Q: What is the target, and where does the binder sit on it?

A: It is a lipocalin-like domain-containing protein from Bacteroidia, possibly just one domain of it. The site is mostly a surface of beta strands, with an adjoining loop.

Q: The target sequence is: MKSLTGRWTFNEDFGFGKDEGFAEFTQIGEALTGVVVYTERIDDETPFRVQQDVEGSFDGVTFKVTGTKVELLDVEKEFEYHLDTWEGILNANNQIVGHSYDDHDCFGVFVMEPIES

The starting design, an 83-residue minibinder, is: VIRLRPLSPDDFRRATPEEIREAGRFFVEALRRGEAVYARVEVDGRRFQGFVLADPDDPSRVLALLLDDDGLYPLTGVIERID

In silico complex, binder last:
């Protein structure tokens, strides 16, 4: 089974905005923990920084992680940011490709690619 | 690179949020089943990445969900060439 431990680029599009940044995972068995860190750009708004701590699983084919904690950086005004779930597949090109959703009907498509060390 | 020609160029537009929900789930499931690929795609000289799978209702054409710097674009098309 391929291990997802390491750093990954992160790009996501949810229709009215985009996320760009990175993810970092630690895999033990099928369990994943880590963080997704990105700049979120929504049309006509000032970009802001998001960090979500995540946990989930990878069974060699299917990837799924869910946010457990979120931190917003460089925001002037506190607002509620909903935790995301990212579900996808590790493809033959070593990309994790999938879709994302939160409990507030925000949906996206994402790609993660390994960052070589 | 998969070079696609859209069947309906006038309908080649950014997905709505509802379309993203349905298309994202559909294409990720197809990818998991080995029925779709995620590849570099070109349409009329514009470069994308995205999901491509054979249309289950018409095997002469493909269904795609393409991404570029501006957004997500669902389309039905015909493969012109694969490089």
């Amino acid at each position: 089974m391929k291990s997802l431990t390491g750093r990954w680029t992160f790009n996501e599009d949810f229709g009215f905005g985009k996320d760009e940044g990175f993810a970092e995972f630690t895999q033990i068995g099928e369990a994943l923990t880590g963080v997704v860190v990105y700049t979120e750009r929504i049309d006509d708004e000032t970009p802001f920084r998001v960090q979500q701590d995540v946990e989930g699983s990878f069974d060699g084919v299917t990837f799924k992680v869910t946010g457990t904690k979120v931190e917003l950086l460089d925001v002037e005004k506190e607002f509620e940011y909903h935790l995301d779930t990212w579900e996808g597949i590790l493809n033959a090109n070593n990309q994790i490709v999938g879709h994302s959703y939160d409990d507030h009907d925000c949906f996206g498509v994402f790609v993660m690619e390994p960052i070589e060390s | 690179v998969i070079r696609l020609r859209p069947l309906s160029p006038d309908d080649f537009r950014r997905a709505t949020p509802e379309e993203i929900r349905e298309a994202g789930r559909f294409f990720v499931e197809a990818l998991r089943r080995g029925e779709a690929v995620y590849a570099r795609v070109e349409v009329d000289g514009r470069r994308f990445q995205g999901f491509v799978l054979a249309d289950p209702d018409d095997p002469s054409r493909v269904l795609a969900l393409l991404l570029d710097d501006d957004g997500l674009y669902p389309l039905t098309g015909v493969i012109e060439r694969i490089d």

How do they meet?

A: Every structure and binding change here comes from computational prediction, with nothing measured in a lab. On the binder's first helix, I20 and R21 meet target F107, V28 lies against target G98 and H99, and L31 and R32 reach target I89. From the binder's strands, Y38, F51 and L72 cover a patch that includes target V97, V109 and V111. Binder R14 hydrogen-bonds to the backbone of target G15, and the backbones of binder D68 and D69 bond to target K18.

Q: What does L31->F do in the binder's first helix?

A: It is predicted to diminish binding sharply. L31 rests against target I89 and V97, whereas the variant has no reliable placement. Phenylalanine is hydrophobic too, so its larger, rigid ring may simply not fit.

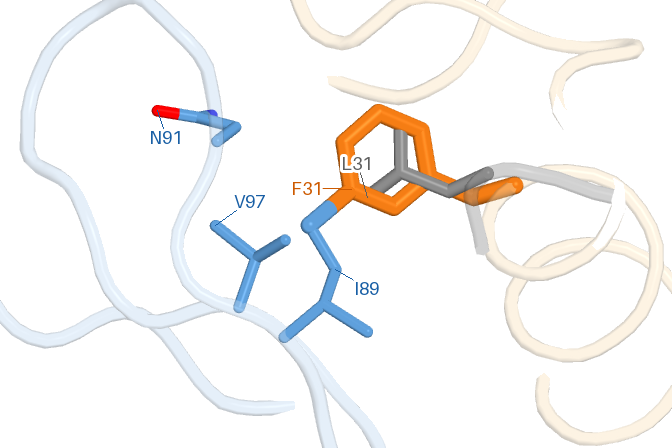
L31->F is shown near target I89, N91 and V97, with the old side chain gray, the new one orange and target residues blue. In every panel, a dashed line is a polar contact in that particular model; a bond that most other predictions lack is treated as absent in the text.

Q: And I20->F, in the same helix?

A: This mutation is also predicted to diminish binding greatly. I20 nestles against target F14, F107 and G108, and with phenylalanine the docking becomes uncertain. Aromatic neighbors might seem to invite another ring, but the space probably suits a more compact side chain.

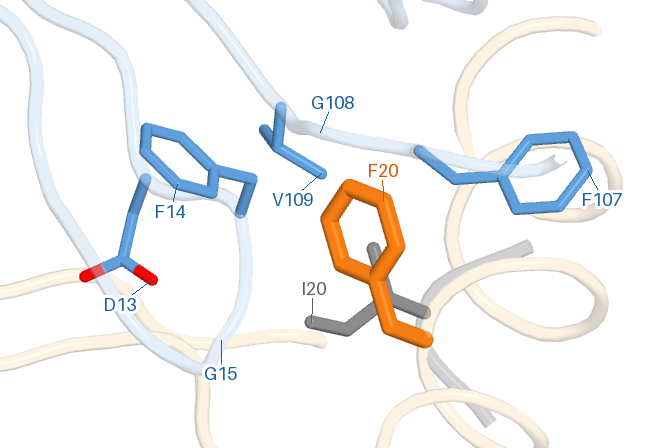
I20->F is laid onto the earlier design's pose, near target F14, F107 and G108.

Q: How does L72->W fare in the binder's sixth strand?

A: It is predicted to diminish binding. L72 touches target D13 and V109, while tryptophan keeps only V109. The hydrogen bonds from binder R14 to target G15 and from binder D68 to target K18 also disappear, suggesting that the bulk disturbs this part of the interface.

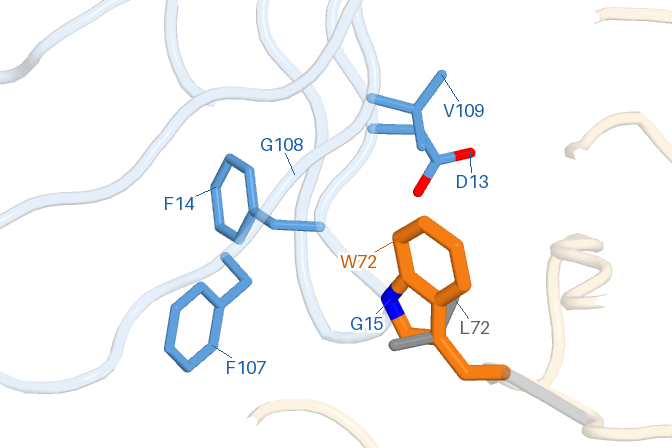
L72->W appears near target D13 and V109, with the old binder laid onto the new pose.

Q: What about F51->M, in the fourth strand?

A: Methionine is predicted to diminish binding severely. F51 lies on target V97 and V109, and no dependable complex emerges without it. A flexible chain may cover those valines less well than a flat ring.

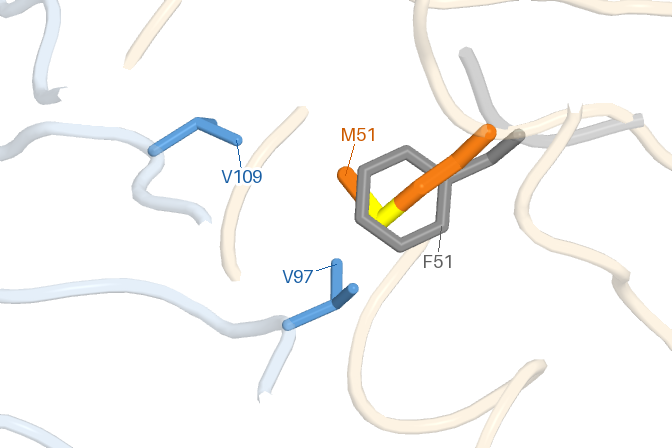
F51->M is shown beside target V97 and V109.

Q: Back in the first helix, what comes of I20->K?

A: The variant is predicted to diminish binding. Lysine retains target F107 but loses F14 and G108, and the binder shifts. Binder F51 gains target G98, and binder L67 gains target D13 and V109, but binder R14 loses its hydrogen bond and L72 leaves target D13. As with phenylalanine, the likely problem is losing isoleucine's compact hydrophobic shape.

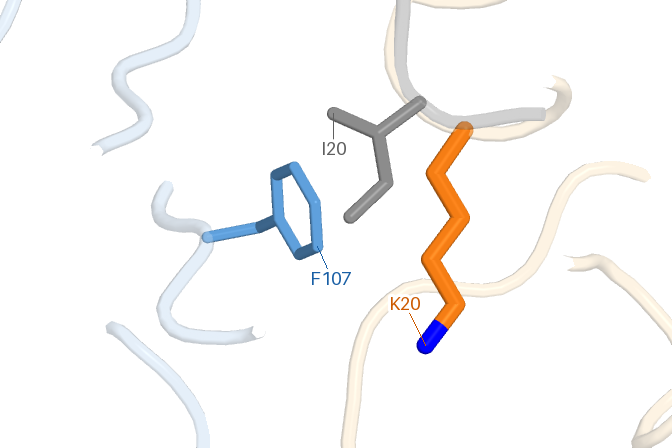
I20->K appears beside target F107, with the old binder laid onto the new pose.

Q: What happens with D69->P, in a binder loop?

A: Proline is predicted to diminish binding. The D69 backbone hydrogen-bonds to target K18, and the variant cannot be placed with confidence. Proline restricts the backbone and lacks an amide hydrogen, so it may reshape the loop.

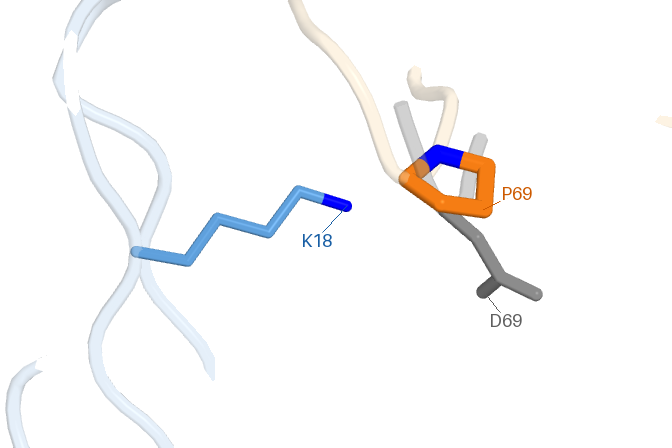
D69->P is laid onto the earlier design's pose, near target K18.

Q: And F51->V, in the fourth strand?

A: It is predicted to diminish binding steeply, leaving no trustworthy pose. Valine probably cannot span target V97 and V109 as the ring does. Together with methionine, it suggests that hydrophobicity alone is insufficient here.

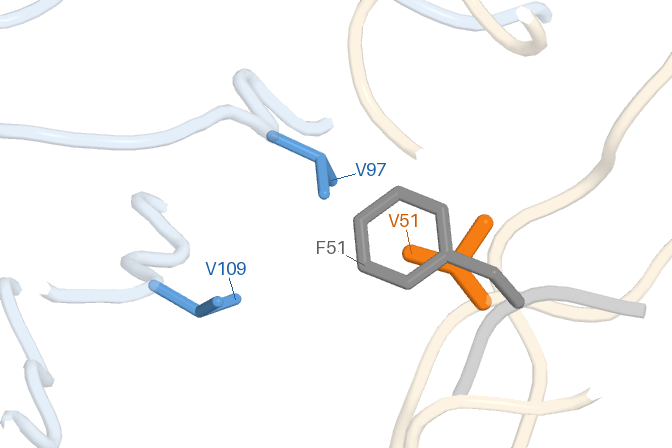
F51->V is shown with target V97 and V109.

Q: What does the loop mutation D70->T do?

A: It is predicted to diminish binding. D70 only grazes target D13 and K18, yet the variant's placement is unresolved. Such light contacts explain little, though aspartate may support the loop's shape or complement the lysine's charge.

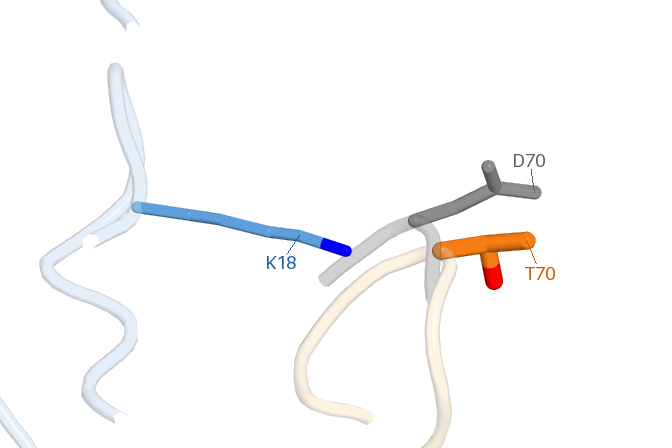
D70->T is shown near target K18.

Q: How about Y38->R, in the binder's third strand?

A: Arginine is predicted to diminish binding drastically. Y38 sits against target Q95, V97 and V111, while the variant finds no convincing arrangement. A flexible, charged side chain is probably a poor cover for the valines.

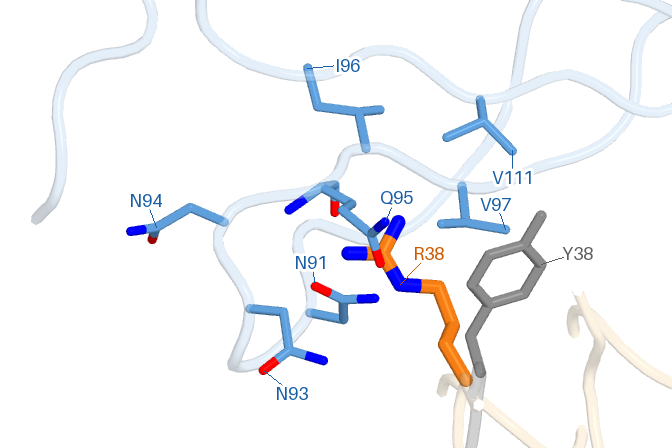
Y38->R is laid onto the earlier design's pose, near target Q95, V97 and V111.

Q: And L65->I, in the fifth strand?

A: This swap is predicted to diminish binding. L65 just brushes target V109, so contact alone does not explain why the docking becomes unreliable. Isoleucine branches nearer the backbone, which might upset local packing.

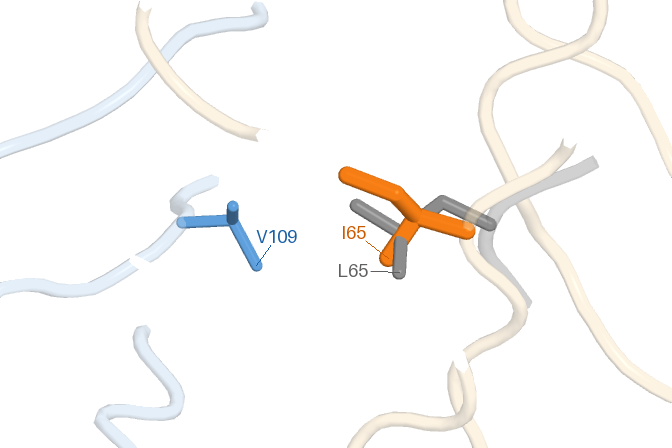
L65->I is shown beside target V109.

Q: What follows from R25->V, in the first helix?

A: Predicted binding is essentially unchanged. Both side chains only skim target H99, so the arginine's charge and length seem to matter little. The starting design remains the running best.

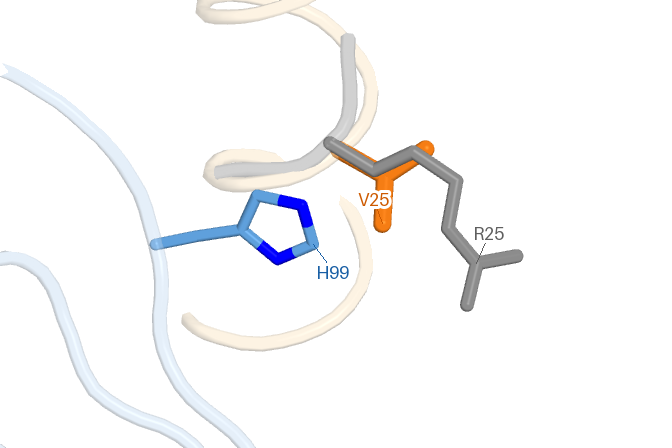
R25->V is shown near target H99.

Q: What about P74->V, in the sixth strand?

A: It is predicted to boost binding, and the variant becomes the running best. Neither residue steadily touches the target. Elsewhere, binder R14 loses its bond to target G15, I20 loses target F14, and F51 loses target V97, so contacts do not explain the gain. Valine generally suits strands better than proline and may steady the binder's sheet.

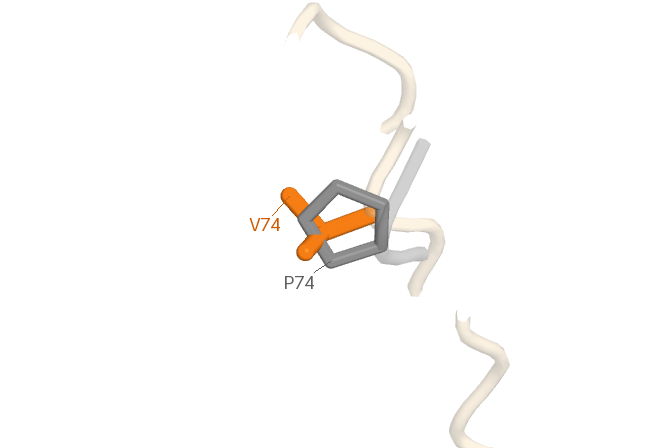
P74->V is shown with no target residue close enough to draw.

Q: With V74 carried forward, what does Y38->W do in the third strand?

A: Tryptophan is predicted to boost binding, and it joins V74 in the running best. It keeps tyrosine's contacts with target V97 and V111 and adds V109. Binder F51 also gains target G98, and binder L65 settles onto target V109. The broader ring plausibly covers this hydrophobic patch more fully.

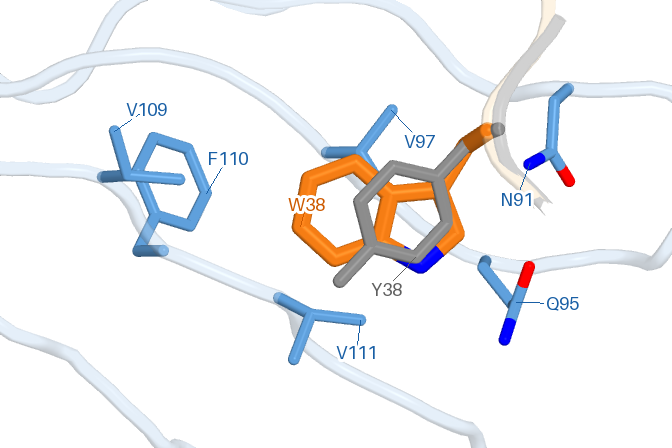
Y38->W is shown near target V97, V109 and V111.

Q: And D68->N, in the fifth strand?

A: It is predicted to leave binding about the same, and is not kept. The D68 backbone bonds to target K18, whereas asparagine makes only glancing contact. The backbone of binder D69 regains its bond to that lysine, which may compensate.

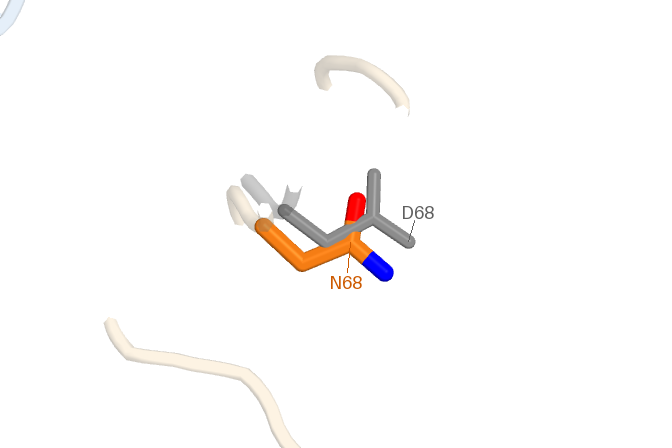
D68->N is shown with no target residue within drawing distance.

Q: How does Q49->L fare in the fourth strand?

A: It is predicted to diminish binding sharply. Q49 has only marginal contact with target Q95 and V111, yet leucine leaves the complex poorly defined. The contacts do not account for so large an effect; glutamine's polar group may be useful at this rim.

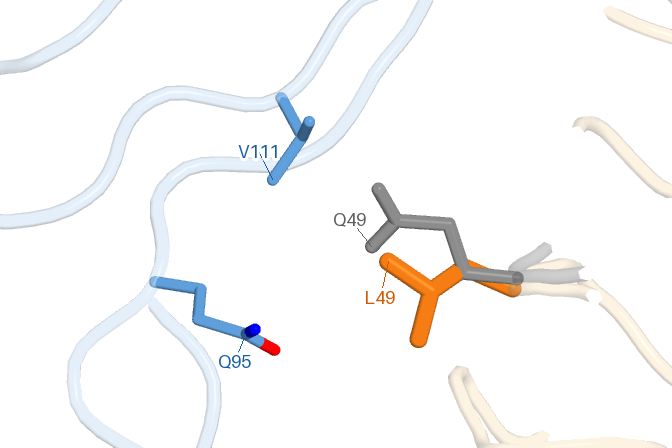
Q49->L is shown near target Q95 and V111.

Q: What does W38->R do to the running best?

A: It is predicted to diminish binding greatly. W38 covers target V97, V109 and V111, and arginine again yields no credible docking. This supports the inference that the valines favor a broad aromatic face over a charge.

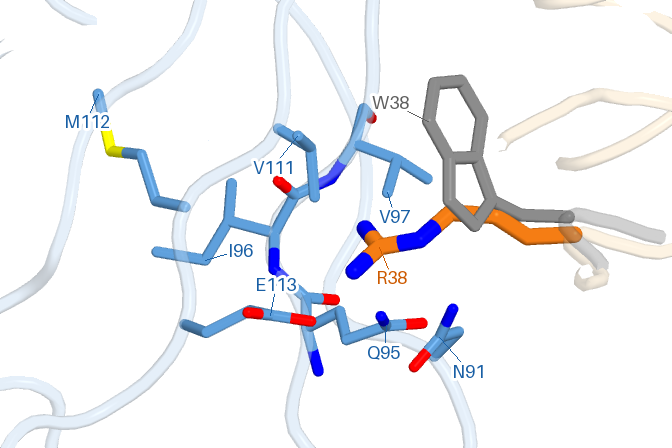
W38->R is laid onto the earlier design's pose, near target V97 and V111.

Q: And A23->L, in the first helix?

A: Leucine is predicted to boost binding strongly, making this variant the running best. Neither alanine nor leucine holds a steady target contact, but binder V28 now also reaches target G88. The larger side chain may improve packing within the binder and help seat the helix, though the contacts alone cannot establish that.

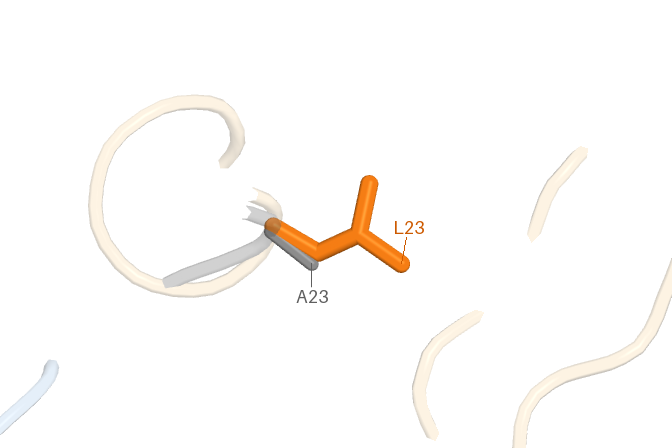
A23->L is shown with no target residue near enough to draw.

Q: Which design is best overall?

A: The one carrying A23->L/Y38->W/P74->V, a combination predicted to boost binding greatly over the start, with a confidently modelled interface. Its sequence is: VIRLRPLSPDDFRRATPEEIRELGRFFVEALRRGEAVWARVEVDGRRFQGFVLADPDDPSRVLALLLDDDGLYVLTGVIERID

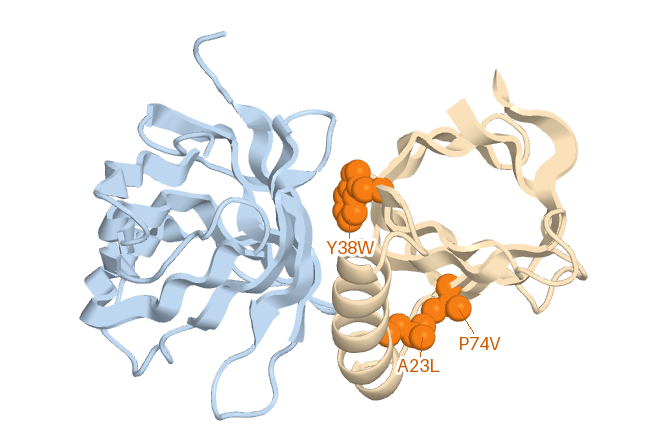
The final complex shows the target in pale blue and the binder in pale orange, with the side chains changed by A23->L/Y38->W/P74->V as orange spheres.

Q: What does this target want from a binder?

A: The predictions favor aromatic cover for its strand surface: tryptophan at binder position 38 over target V97, V109 and V111, and phenylalanine at 51 over target G98 and V109. Binder leucines 65, 67 and 72 also gather around target V109, while the D68 backbone bonds to target K18.

Along the binder's helix, they favor aliphatic side chains: I20 against target F107 and G108, V28 against target G88, G98 and H99, and L31 against target I89. Away from the interface, they favor leucine at 23 and valine at 74, perhaps for supporting the fold.

They argue against aromatic bulk at binder positions 20, 31 and 72, positive charge at 20 or 38, losing the ring at 51, and proline at 69. Light contact does not make a position free to change: binder R25 tolerates valine, but the predictions favor keeping Q49, L65 and D70.